# A nanobody against a tryptophan-rich surface

How does a small binder hold a surface crowded with tryptophan, proline, phenylalanine and histidine, yet edged with arginine and aspartate? The rings reward broad apolar contact, the charges ask for partners of opposite sign, and the two lie so close that one misplaced side chain can disturb both.

The target is an S1 motif domain-containing protein from unclassified Streptomyces, perhaps one domain of it. The binder is a nanobody, whose three variable loops (CDR1 to CDR3) supply most of the contacts. Structures and outcomes alike are computed, not measured: each effect described here rests on how a structure prediction model scores the interface. Residues are numbered sequentially along each chain as shown.

Target sequence: MFRNHQELDVTVIAVASVGSRVEVDGETGFIDQVKHPSWWDENCPPPEAGDRLHVVVLDASREEPRFSALQRDIDMGRHLRDTEARDHPGRAGTAPQKAGSGGSPHMDSSPAAELQIHSVEDGGATPAVCIVRCMGGVVRTGQRFTTPPAVAVTGDPVLLSLDWIKCYERTVDFIHPPWNAKVGLSGSGVNSLTRGIILTALADEGP

Starting nanobody, the first template: EVQLVESGGGLVQAGGSLRLSCVASGIDITYISMAWYRQPPGNERDWVATIHGRLLAYADSVKGRFTVSRDNAKNTLYLQMNSLEPEDTATYYCWDQDNLIWGQGTLVTVSS

This is the structural model for those sequences.
């Protein structure tokens, strides 16, 4: 079985629109299209079946493990292996991002913050764990979200809190479009979340 | 040490153009998601534009007027700002989402 941050040499066995299936020693994994150099570097040819790639394991817990062929992720994996015993969930990272939260906590004039649910990874957890994409505005930990009325024609309105945001084992305070992230969501309607639902941030709630 | 240094800000009349630059050192920006933010006087810092590999994204208020780009050989992120309006007056920051690093900012003032 694979372990997070492990480095491997893999072979591409199939290429799809969203990424590549790979294999090593009869075991399979997946490289998301953004985790291949061709997404970033115009001079890098797209992946093809038969390609040999050096990769790092990003998430071994998925039904199909996720890998990255990006050198910076390989380097990060090496760093994380060196410090893994001291890594704490929810700990403020080593990055100097405190200035990066952008000032005022008040968001009532920013109606554009939107998330789209790409997958529900653990809907039974508290908070529920989802993969989301920021579709508009700046999405921040602590914001509350609902469905637009038109989208929720058959369902009850949702009222969810965004409890945390993670990007490759790092907890961050905010994301912007078109960023994908793993998030924790809790509150009313969390069990109704499915792929494609769009959540819109609520304005700051006054008494 | 990773550093981001913006330049190209200044005073410009409404309808004018500016190009901002953000020079990175200590990292290779080719494989990094980067963004421009702006902070109008007395307001919070707002997202303006992102470059994420092949995807470009823009805030609604700047679509069609601003263009984000990069030159990987110069390790530099750019923001081309056209048809500037007084409401574009702000300090502009570049942001490295992967390393969680802000630049120092460059002031843009658009006069009517």
């Amino acid at each position: 079985m694979f372990r997070n941050h492990q480095e491997l040499d893999v072979t591409v066995i199939a290429v799809a629109s969203v990424g590549s299936r790979v294999e090593v020693d009869g075991e399979t994994g997946f490289i998301d299209q953004v985790k291949h150099p061709s997404w970033w570097d115009e001079n890098c040819p797209p992946p093809e079946a038969g390609d040999r790639l050096h990769v790092v394991v990003l998430d071994a817990s998925r039904e199909e493990p996720r890998f990255s062929a990006l050198q910076r992720d390989i380097d990060m994996g090496r760093h994380l292996r060196d410090t893994e015993a001291r890594d704490h969930p929810g700990r403020a990272g080593t990055a100097p991002q405190k200035a990066g939260s952008g000032g005022s906590p008040h968001m009532d004039s920013s109606p554009a913050a939107e998330l789209q649910i790409h997958s529900v990874e653990d809907g039974g957890a508290t908070p529920a764990v989802c993969i989301v994409r920021c579709m508009g505005g700046v999405v921040r930990t602590g914001q509350r979200f609902t469905t637009p009325p038109a989208v929720a024609v058959t369902g009850d309105p949702v009222l969810l809190s965004l409890d945390w945001i993670k990007c490759y084992e790092r907890t961050v305070d905010f994301i912007h479009p078109p960023w994908n992230a793993k998030v924790g969501l809790s509150g009313s309607g969390v069990n109704s979340l499915t792929r494609g639902i769009i959540l819109t941030a609520l304005a700051d709630e006054g008494p | 040490e990773v550093q981001l240094v913006e330049s190209g800000g200044g005073l410009v009349q409404a309808g004018g153009s500016l190009r901002l630059s953000c020079v990175a050192s200590g990292i290779d920006i080719t494989y990094i998601s980067m963004a421009w933010y702006r902070q109008p006087p007395g307001n919070e810092r707002d997202w303006v534009a992102t470059i994420h590999g092949r995807l470009l994204a823009y805030a609604d208020s700047v679509k069609g007027r601003f263009t984000v780009s990069r030159d990987n050989a110069k390790n530099t992120l750019y923001l081309q700002m056209n048809s500037l309006e007084p409401e574009d007056t702000a300090t502009y920051y570049c942001w490295d989402q992967d390393n969680l690093i802000w630049g120092q900012g460059t002031l843009v003032t658009v006069s009517s």

## CDR1 and the paired tryptophans

What happens when Thr30→Ile in CDR1 is combined with Gly53→Ser in CDR2?

Result: This candidate is disfavored by the calculation, so the template stays. In the template, Thr30 rests against the target's Asp41, while Gly53 lightly touches Trp39 and Trp40. The model finds no dependable placement for the variant, so the contacts cannot divide the predicted loss between the swaps.

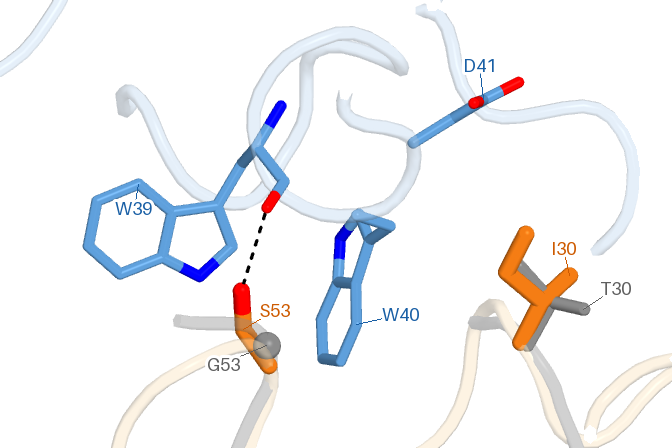
Thr30→Ile and Gly53→Ser near target residues Trp39, Trp40 and Asp41, with the old side chains gray, the new ones orange and the target's residues blue. Each close-up shows one of several predicted models, with close polar atoms joined by dashes; the description keeps to bonds found in a majority of the models.

Can CDR2 lose bulk through Leu55→Ala while CDR3 takes Trp95→Tyr?

Result: The calculation sees practically no change, and the template is kept. Ala55 still meets the target's Trp39 but loses Pro178. Tyr95 keeps Phe174 and adds His176, and the binder's His52 gains a hydrogen bond to Trp39. Perhaps these gains offset the lost leucine surface.

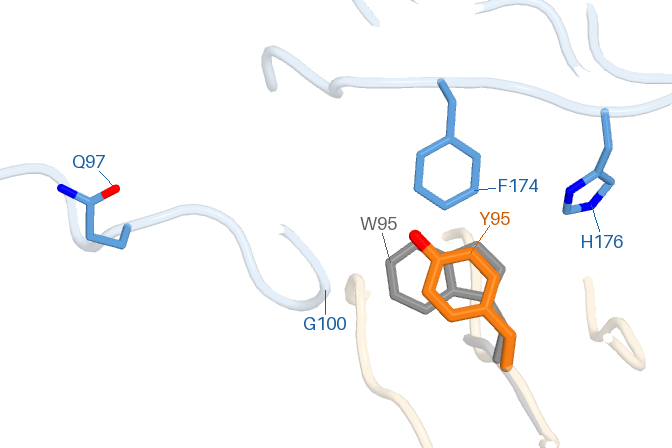
Trp95→Tyr near target residues Gln97, Gly100, Phe174 and His176.

What do three larger or greasier side chains do together: Tyr31→Trp and Ser33→Met in CDR1, with Gln97→Met in CDR3?

Result: The trio is predicted to destabilize the complex by a large margin, and the template stands. There, Tyr31 packs on the target's Pro37, Trp40 and Asp41, Ser33 sits against Trp179, and Gln97 hydrogen-bonds to His176. None of these contacts can be traced reliably in the variant. Methionine may be too bulky for the place of small Ser33, though the trio does not isolate it.

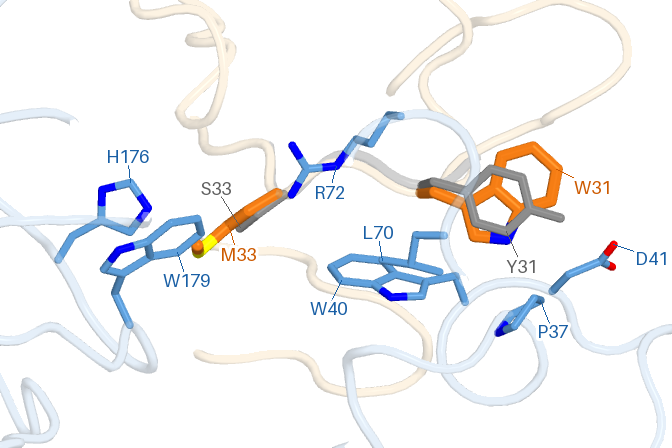
Tyr31→Trp and Ser33→Met, the variant laid onto the earlier design's pose, near target residues Pro37, Trp40, Asp41, Leu70, Arg72, His176 and Trp179.

And if CDR1 is trimmed by Ser33→Gly while CDR2 takes Arg54→His?

Result: A large predicted loss; the template is unchanged. Ser33 packs on the target's Trp179, a contact glycine has no side chain to make, which may contribute. Arg54 packs on Trp39 and also holds it backbone to backbone. The variant has no trustworthy pose, so the shares of the two swaps stay unknown.

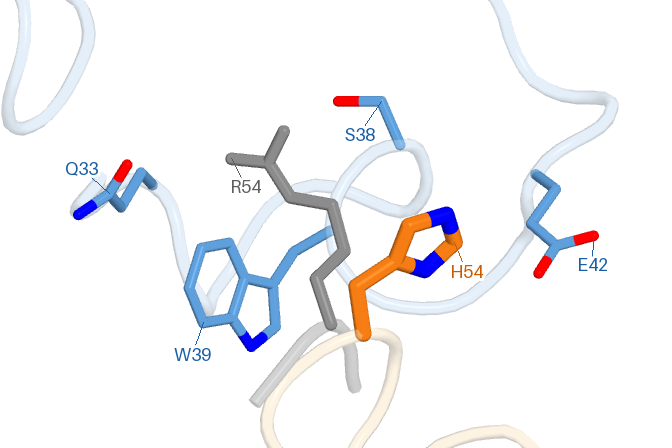
Arg54→His, the variant laid onto the earlier design's pose, near target residues Gln33, Ser38, Trp39 and Glu42.

## The arginine side

Does one more carbon matter in Asp98→Glu, in CDR3, when CDR1 also takes Ile32→Val?

Result: The pair is favored by the calculation and becomes the new template. Asp98 forms a salt bridge with the target's Arg72. Glu98 keeps it, adds one with Arg170 and packs on Trp179. The longer acid probably reaches both positive charges more easily. Val32, like Ile32, only grazes the target, but its share is not isolated.

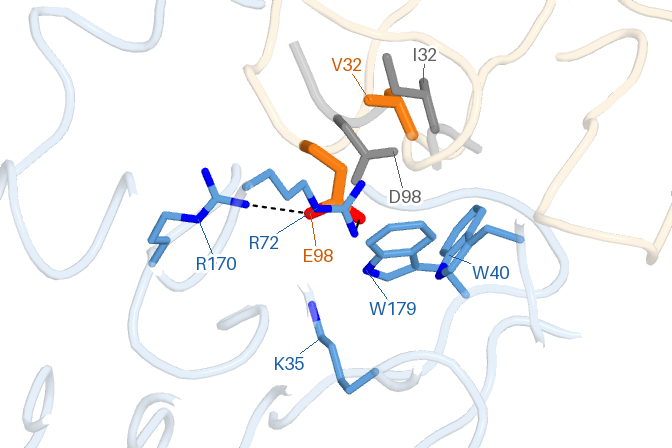
Ile32→Val and Asp98→Glu near target residues Lys35, Trp40, Arg72, Arg170 and Trp179.

On this template, how do Tyr31→Trp in CDR1 and Gln97→His in CDR3 fare together?

Result: The complex is predicted to be destabilized, so neither swap is carried forward. Trp31 keeps its packing on the target's Pro37, Trp40 and Asp41 but gives up tyrosine's hydrogen bond to Asp41. His97 adds Ile175 while losing glutamine's bond to the backbone of Phe174. The binder's Glu44 also comes near the target's Asp204, and repulsion between these like charges may add to the loss.

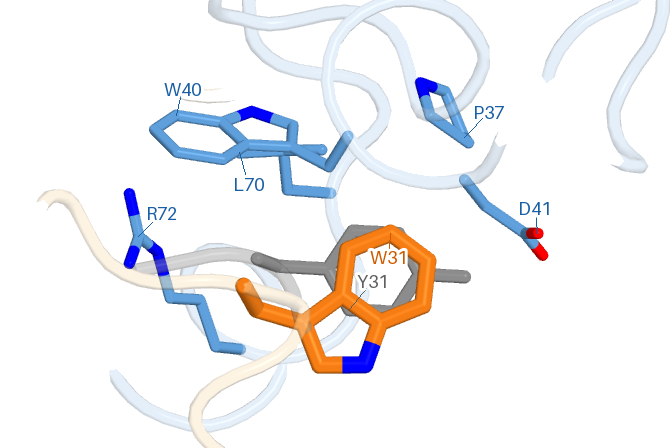
Tyr31→Trp near target residues Pro37, Trp40, Asp41, Leu70 and Arg72.

## The histidine and proline surface

Can glutamine serve at two sites at once, through Thr50→Gln in CDR2 and Trp95→Gln in CDR3?

Result: The calculation strongly disfavors it, and the template remains. Thr50 packs on the target's His176 and Pro178, and its side chain hydrogen-bonds to the backbone of Pro177. Trp95 packs on Phe174. The variant settles into no reliable pose. Polar glutamine is probably a poor substitute for a ring facing Phe174, but Thr50→Gln may matter as much.

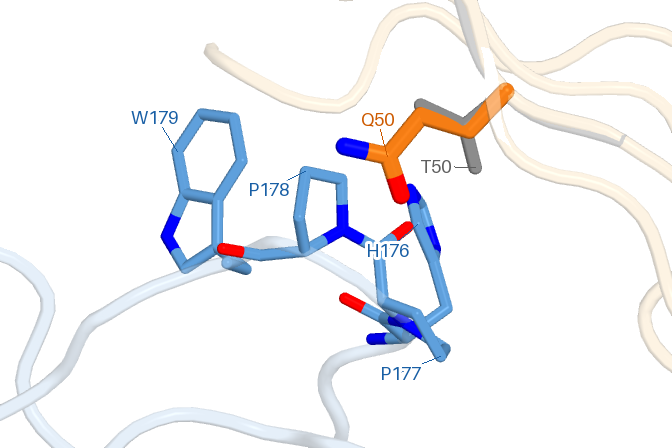
Thr50→Gln, the variant laid onto the earlier design's pose, near target residues His176, Pro177, Pro178 and Trp179.

What follows from two small changes in size, Ala35→Ser in CDR1 and Gly53→Val in CDR2?

Result: A large predicted loss, and no change of template. Ala35 packs on the target's His176, and Gly53 lies lightly against Trp39 and Trp40; neither contact can be followed with confidence in the variant. Gly53 may simply leave little space for a side chain, which would also suit the earlier serine result, though a partner swap is present both times.

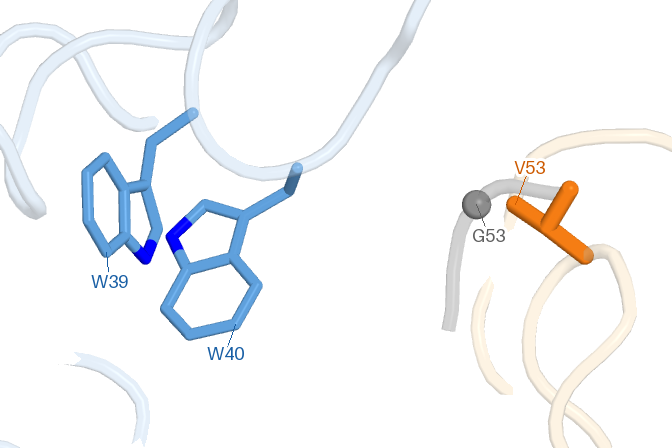
Gly53→Val near target residues Trp39 and Trp40.

## Where CDR1 meets CDR2

Tyr31→Trp returns in CDR1, now beside His52→Gln in CDR2: what does this pairing do?

Result: It is predicted to stabilize the complex, and both swaps enter the template. Trp31 gives up tyrosine's hydrogen bonds but keeps the target's Pro37, Trp40 and Asp41 and adds Leu70. Gln52 gives up His52's packing on Pro178 and Trp179, keeps Trp40, and gains a backbone hydrogen bond to Trp39. Since Trp31 came with predicted losses in other company, its partner may matter.

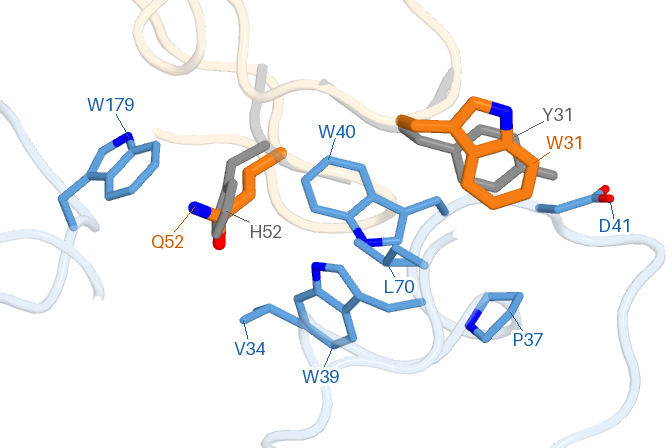
Tyr31→Trp and His52→Gln near target residues Val34, Pro37, Trp39, Trp40, Asp41, Leu70 and Trp179.

What if CDR1 takes Thr30→Ile and Met34→Ile, and CDR3 takes Gln97→His?

Result: The trio is heavily disfavored by the calculation and is dropped. Residue 30 merely grazes the target's Trp40 before and after. His97 exchanges a hydrogen bond to the backbone of Phe174 for contact with Ile175, keeping His176 and Trp179. Met34 has no steady contact with the target, and neither does its replacement. The contacts do not explain so large a loss.

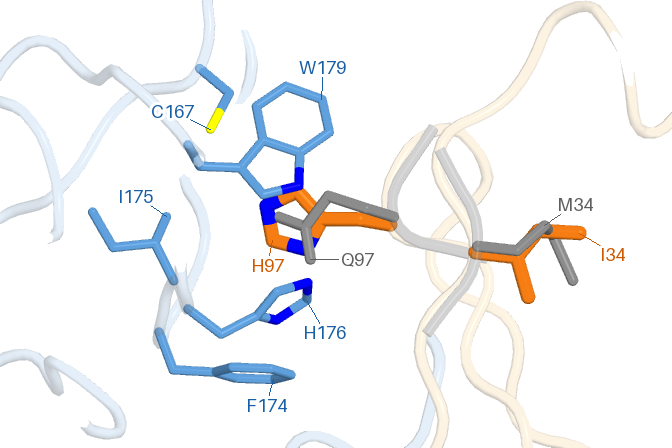
Met34→Ile and Gln97→His, the old binder laid onto the new pose, near target residues Cys167, Phe174, Ile175, His176 and Trp179.

Could Ser33→Met in CDR1, Gln52→Val in CDR2 and Leu100→Asp in CDR3 work together?

Result: The prediction is a large loss, and the template holds. Ser33 hydrogen-bonds to the target's Trp179, Gln52 packs on Trp40, and Leu100 packs on Val172. No firm pose emerges for the variant. Asp100 would set a negative charge against apolar Val172, a plausible cost, but three swaps at once hide their separate effects.

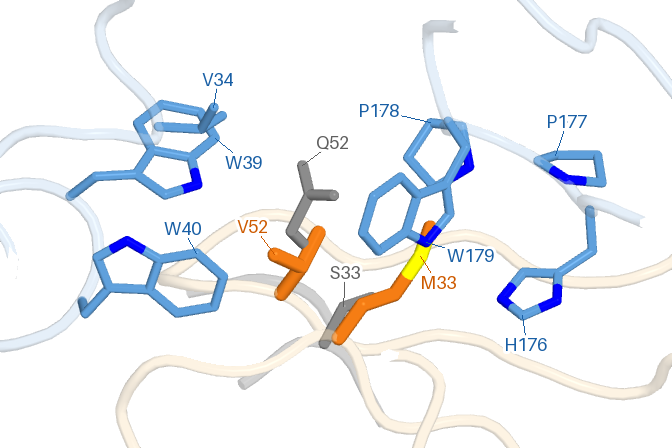
Ser33→Met and Gln52→Val, the variant laid onto the earlier design's pose, near target residues Val34, Trp39, Trp40, His176, Pro177, Pro178 and Trp179.

## The rings of the binder

How does the interface respond to Leu55→Phe in CDR2 with Trp95→His and Gln97→Arg in CDR3?

Result: The complex is predicted to be strongly destabilized; the template stays in place. Leu55 packs on the target's Trp39 and Pro178, Trp95 on Phe174, and Gln97 on His176 and Trp179. The variant offers no dependable pose. Histidine is smaller and more polar than tryptophan, perhaps a weaker match for Phe174, but the blame cannot be assigned.

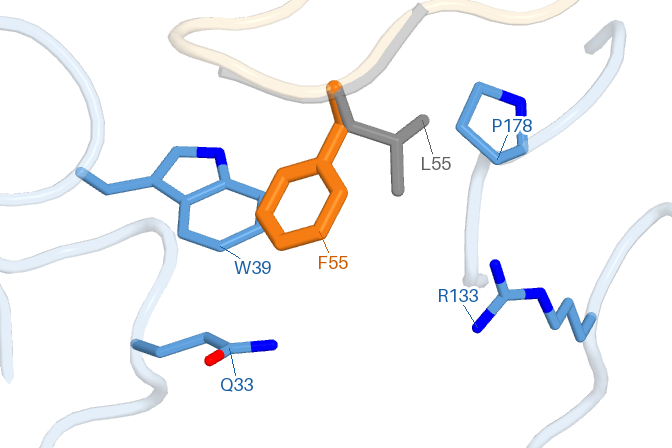
Leu55→Phe, the variant laid onto the earlier design's pose, near target residues Gln33, Trp39, Arg133 and Pro178.

Can smaller rings replace two tryptophans, through Trp31→His in CDR1 and Trp95→Phe in CDR3?

Result: The predicted effect is about neutral, so the template is retained. His31 keeps the target's Trp40 but loses Pro37, Asp41 and Leu70. Phe95 keeps Phe174 and adds His176 and Trp179, while the binder's Glu44 gains a salt bridge with Arg140. These gains may balance what His31 gives up.

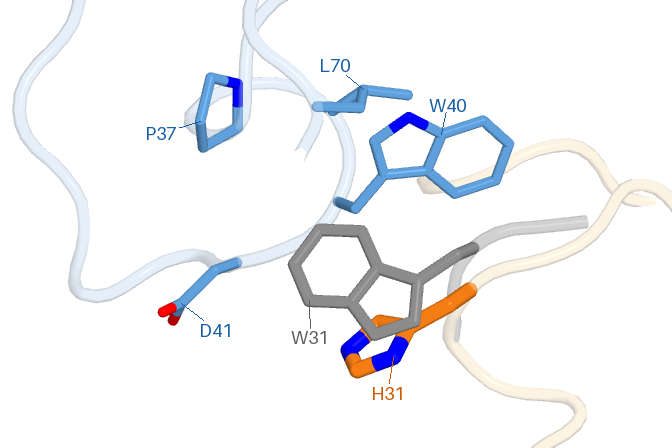
Trp31→His near target residues Pro37, Trp40, Asp41 and Leu70.

## Charge at the loop edges

What do Ser33→Asp in CDR1 and Leu55→Tyr in CDR2 change?

Result: A large predicted loss, with the template untouched. Yet Asp33 retains the hydrogen bond and packing to the target's Trp179, and Tyr55 still packs on Trp39 and Pro178. The pose shifts and Trp31 loses Pro37, while Glu44 gains a salt bridge with Arg140. These contacts do not account for the size of the loss.

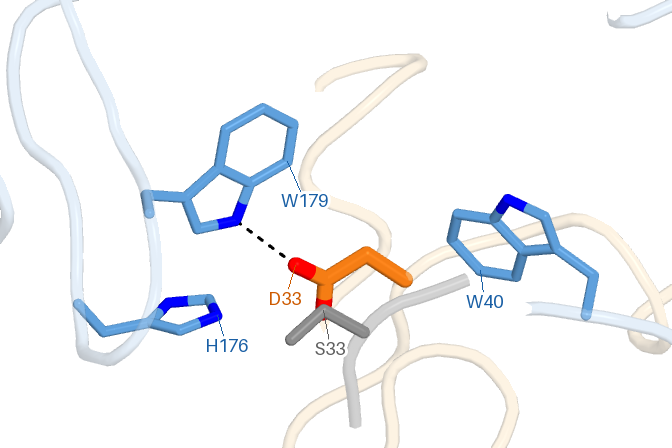
Ser33→Asp near target residues Trp40, His176 and Trp179.

Do two arginines help, from Thr30→Arg in CDR1 and Gln52→Arg in CDR2?

Result: The calculation disfavors them by a wide margin, and the template is kept. Arg30 does form a salt bridge with the target's Asp41. Arg52 packs on Val34, Trp40, Pro178 and Trp179 but loses the backbone hydrogen bond to Trp39. Placing its charge among mostly apolar neighbors may cost more than the new salt bridge returns.

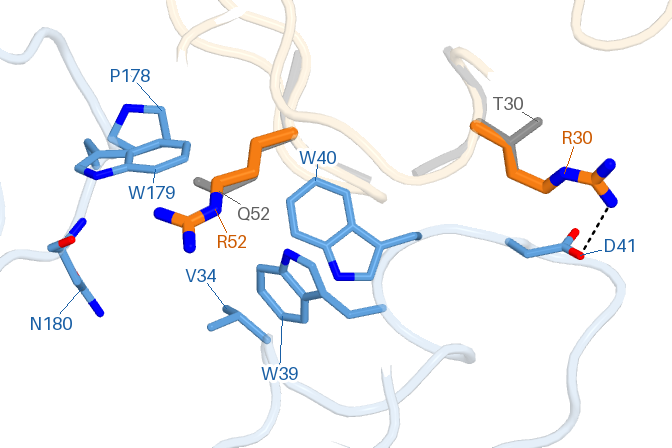
Thr30→Arg and Gln52→Arg near target residues Val34, Trp39, Trp40, Asp41, Pro178, Trp179 and Asn180.

How do Thr30→Ile in CDR1 and Gln97→His in CDR3 behave when Ala57→Glu in CDR2 joins them?

Result: The trio is favored by the calculation and becomes the template. Ile30 still only grazes the target's Trp40. Glu57 packs on Pro178, which Ala57 hardly reached, and His97 again trades the bond to Phe174's backbone for contact with Ile175. Glu44 gains a salt bridge with Arg140, an attraction of opposite charges that may help. The earlier trio with Met34→Ile in place of Ala57→Glu did badly, so either that swap hurts or Glu57 helps; the two cannot be told apart.

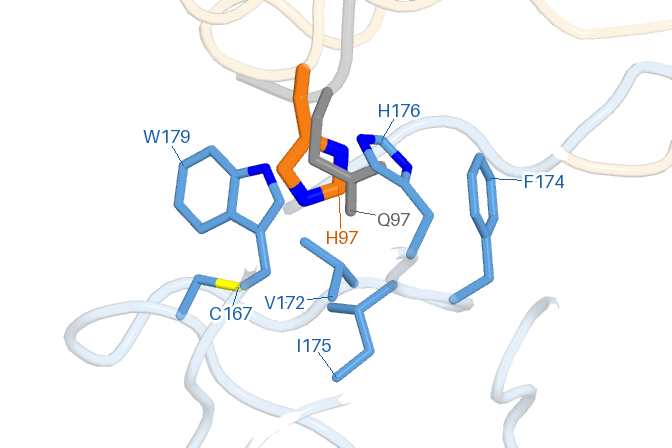
Gln97→His near target residues Cys167, Val172, Phe174, Ile175, His176 and Trp179.

## The finished interface

This last template is the overall best, with a large predicted gain over the starting nanobody. It carries Ile30, Trp31, Val32, Gln52, Glu57, His97 and Glu98.

Final nanobody: EVQLVESGGGLVQAGGSLRLSCVASGIDIIWVSMAWYRQPPGNERDWVATIQGRLLEYADSVKGRFTVSRDNAKNTLYLQMNSLEPEDTATYYCWDHENLIWGQGTLVTVSS

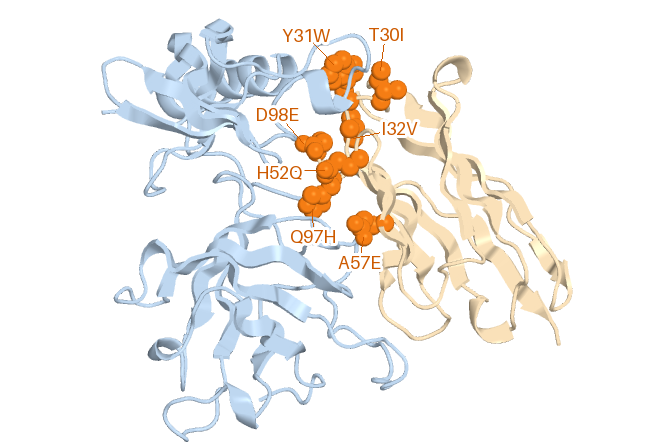
The whole final complex, with the target pale blue, the binder pale orange and the side chains that differ from the start shown as orange spheres.

## What this target wants from a binder

The predictions favor a broad aromatic at position 31, over the target's Pro37 and Trp40. Tryptophan does well beside Gln52, though histidine comes out level in one pairing. Position 95 wants a largely apolar ring facing Phe174: tryptophan, tyrosine and phenylalanine hold up, while candidates with glutamine or histidine fall far behind.

Position 98 wants an acid for Arg72, with glutamate the better supported choice. Position 33 is best left as serine beside Trp179; glycine, methionine and aspartate all appear in heavily disfavored candidates, though never alone. Gly53 is also best kept, with the same doubt. At position 55, leucine or alanine looks safer than a large ring.

Gln52 serves between Trp39 and Trp40, where valine and arginine accompany large losses. Thr50, Ala35 and Leu100 make useful contacts, and their only replacements fail in mixed company. His97 and Ile30 depend on context, having appeared in both favored and disfavored candidates. What to avoid, then, is bulk beside the tryptophans, charge against apolar patches, and the assumption that one new salt bridge will pay for a disturbed interface.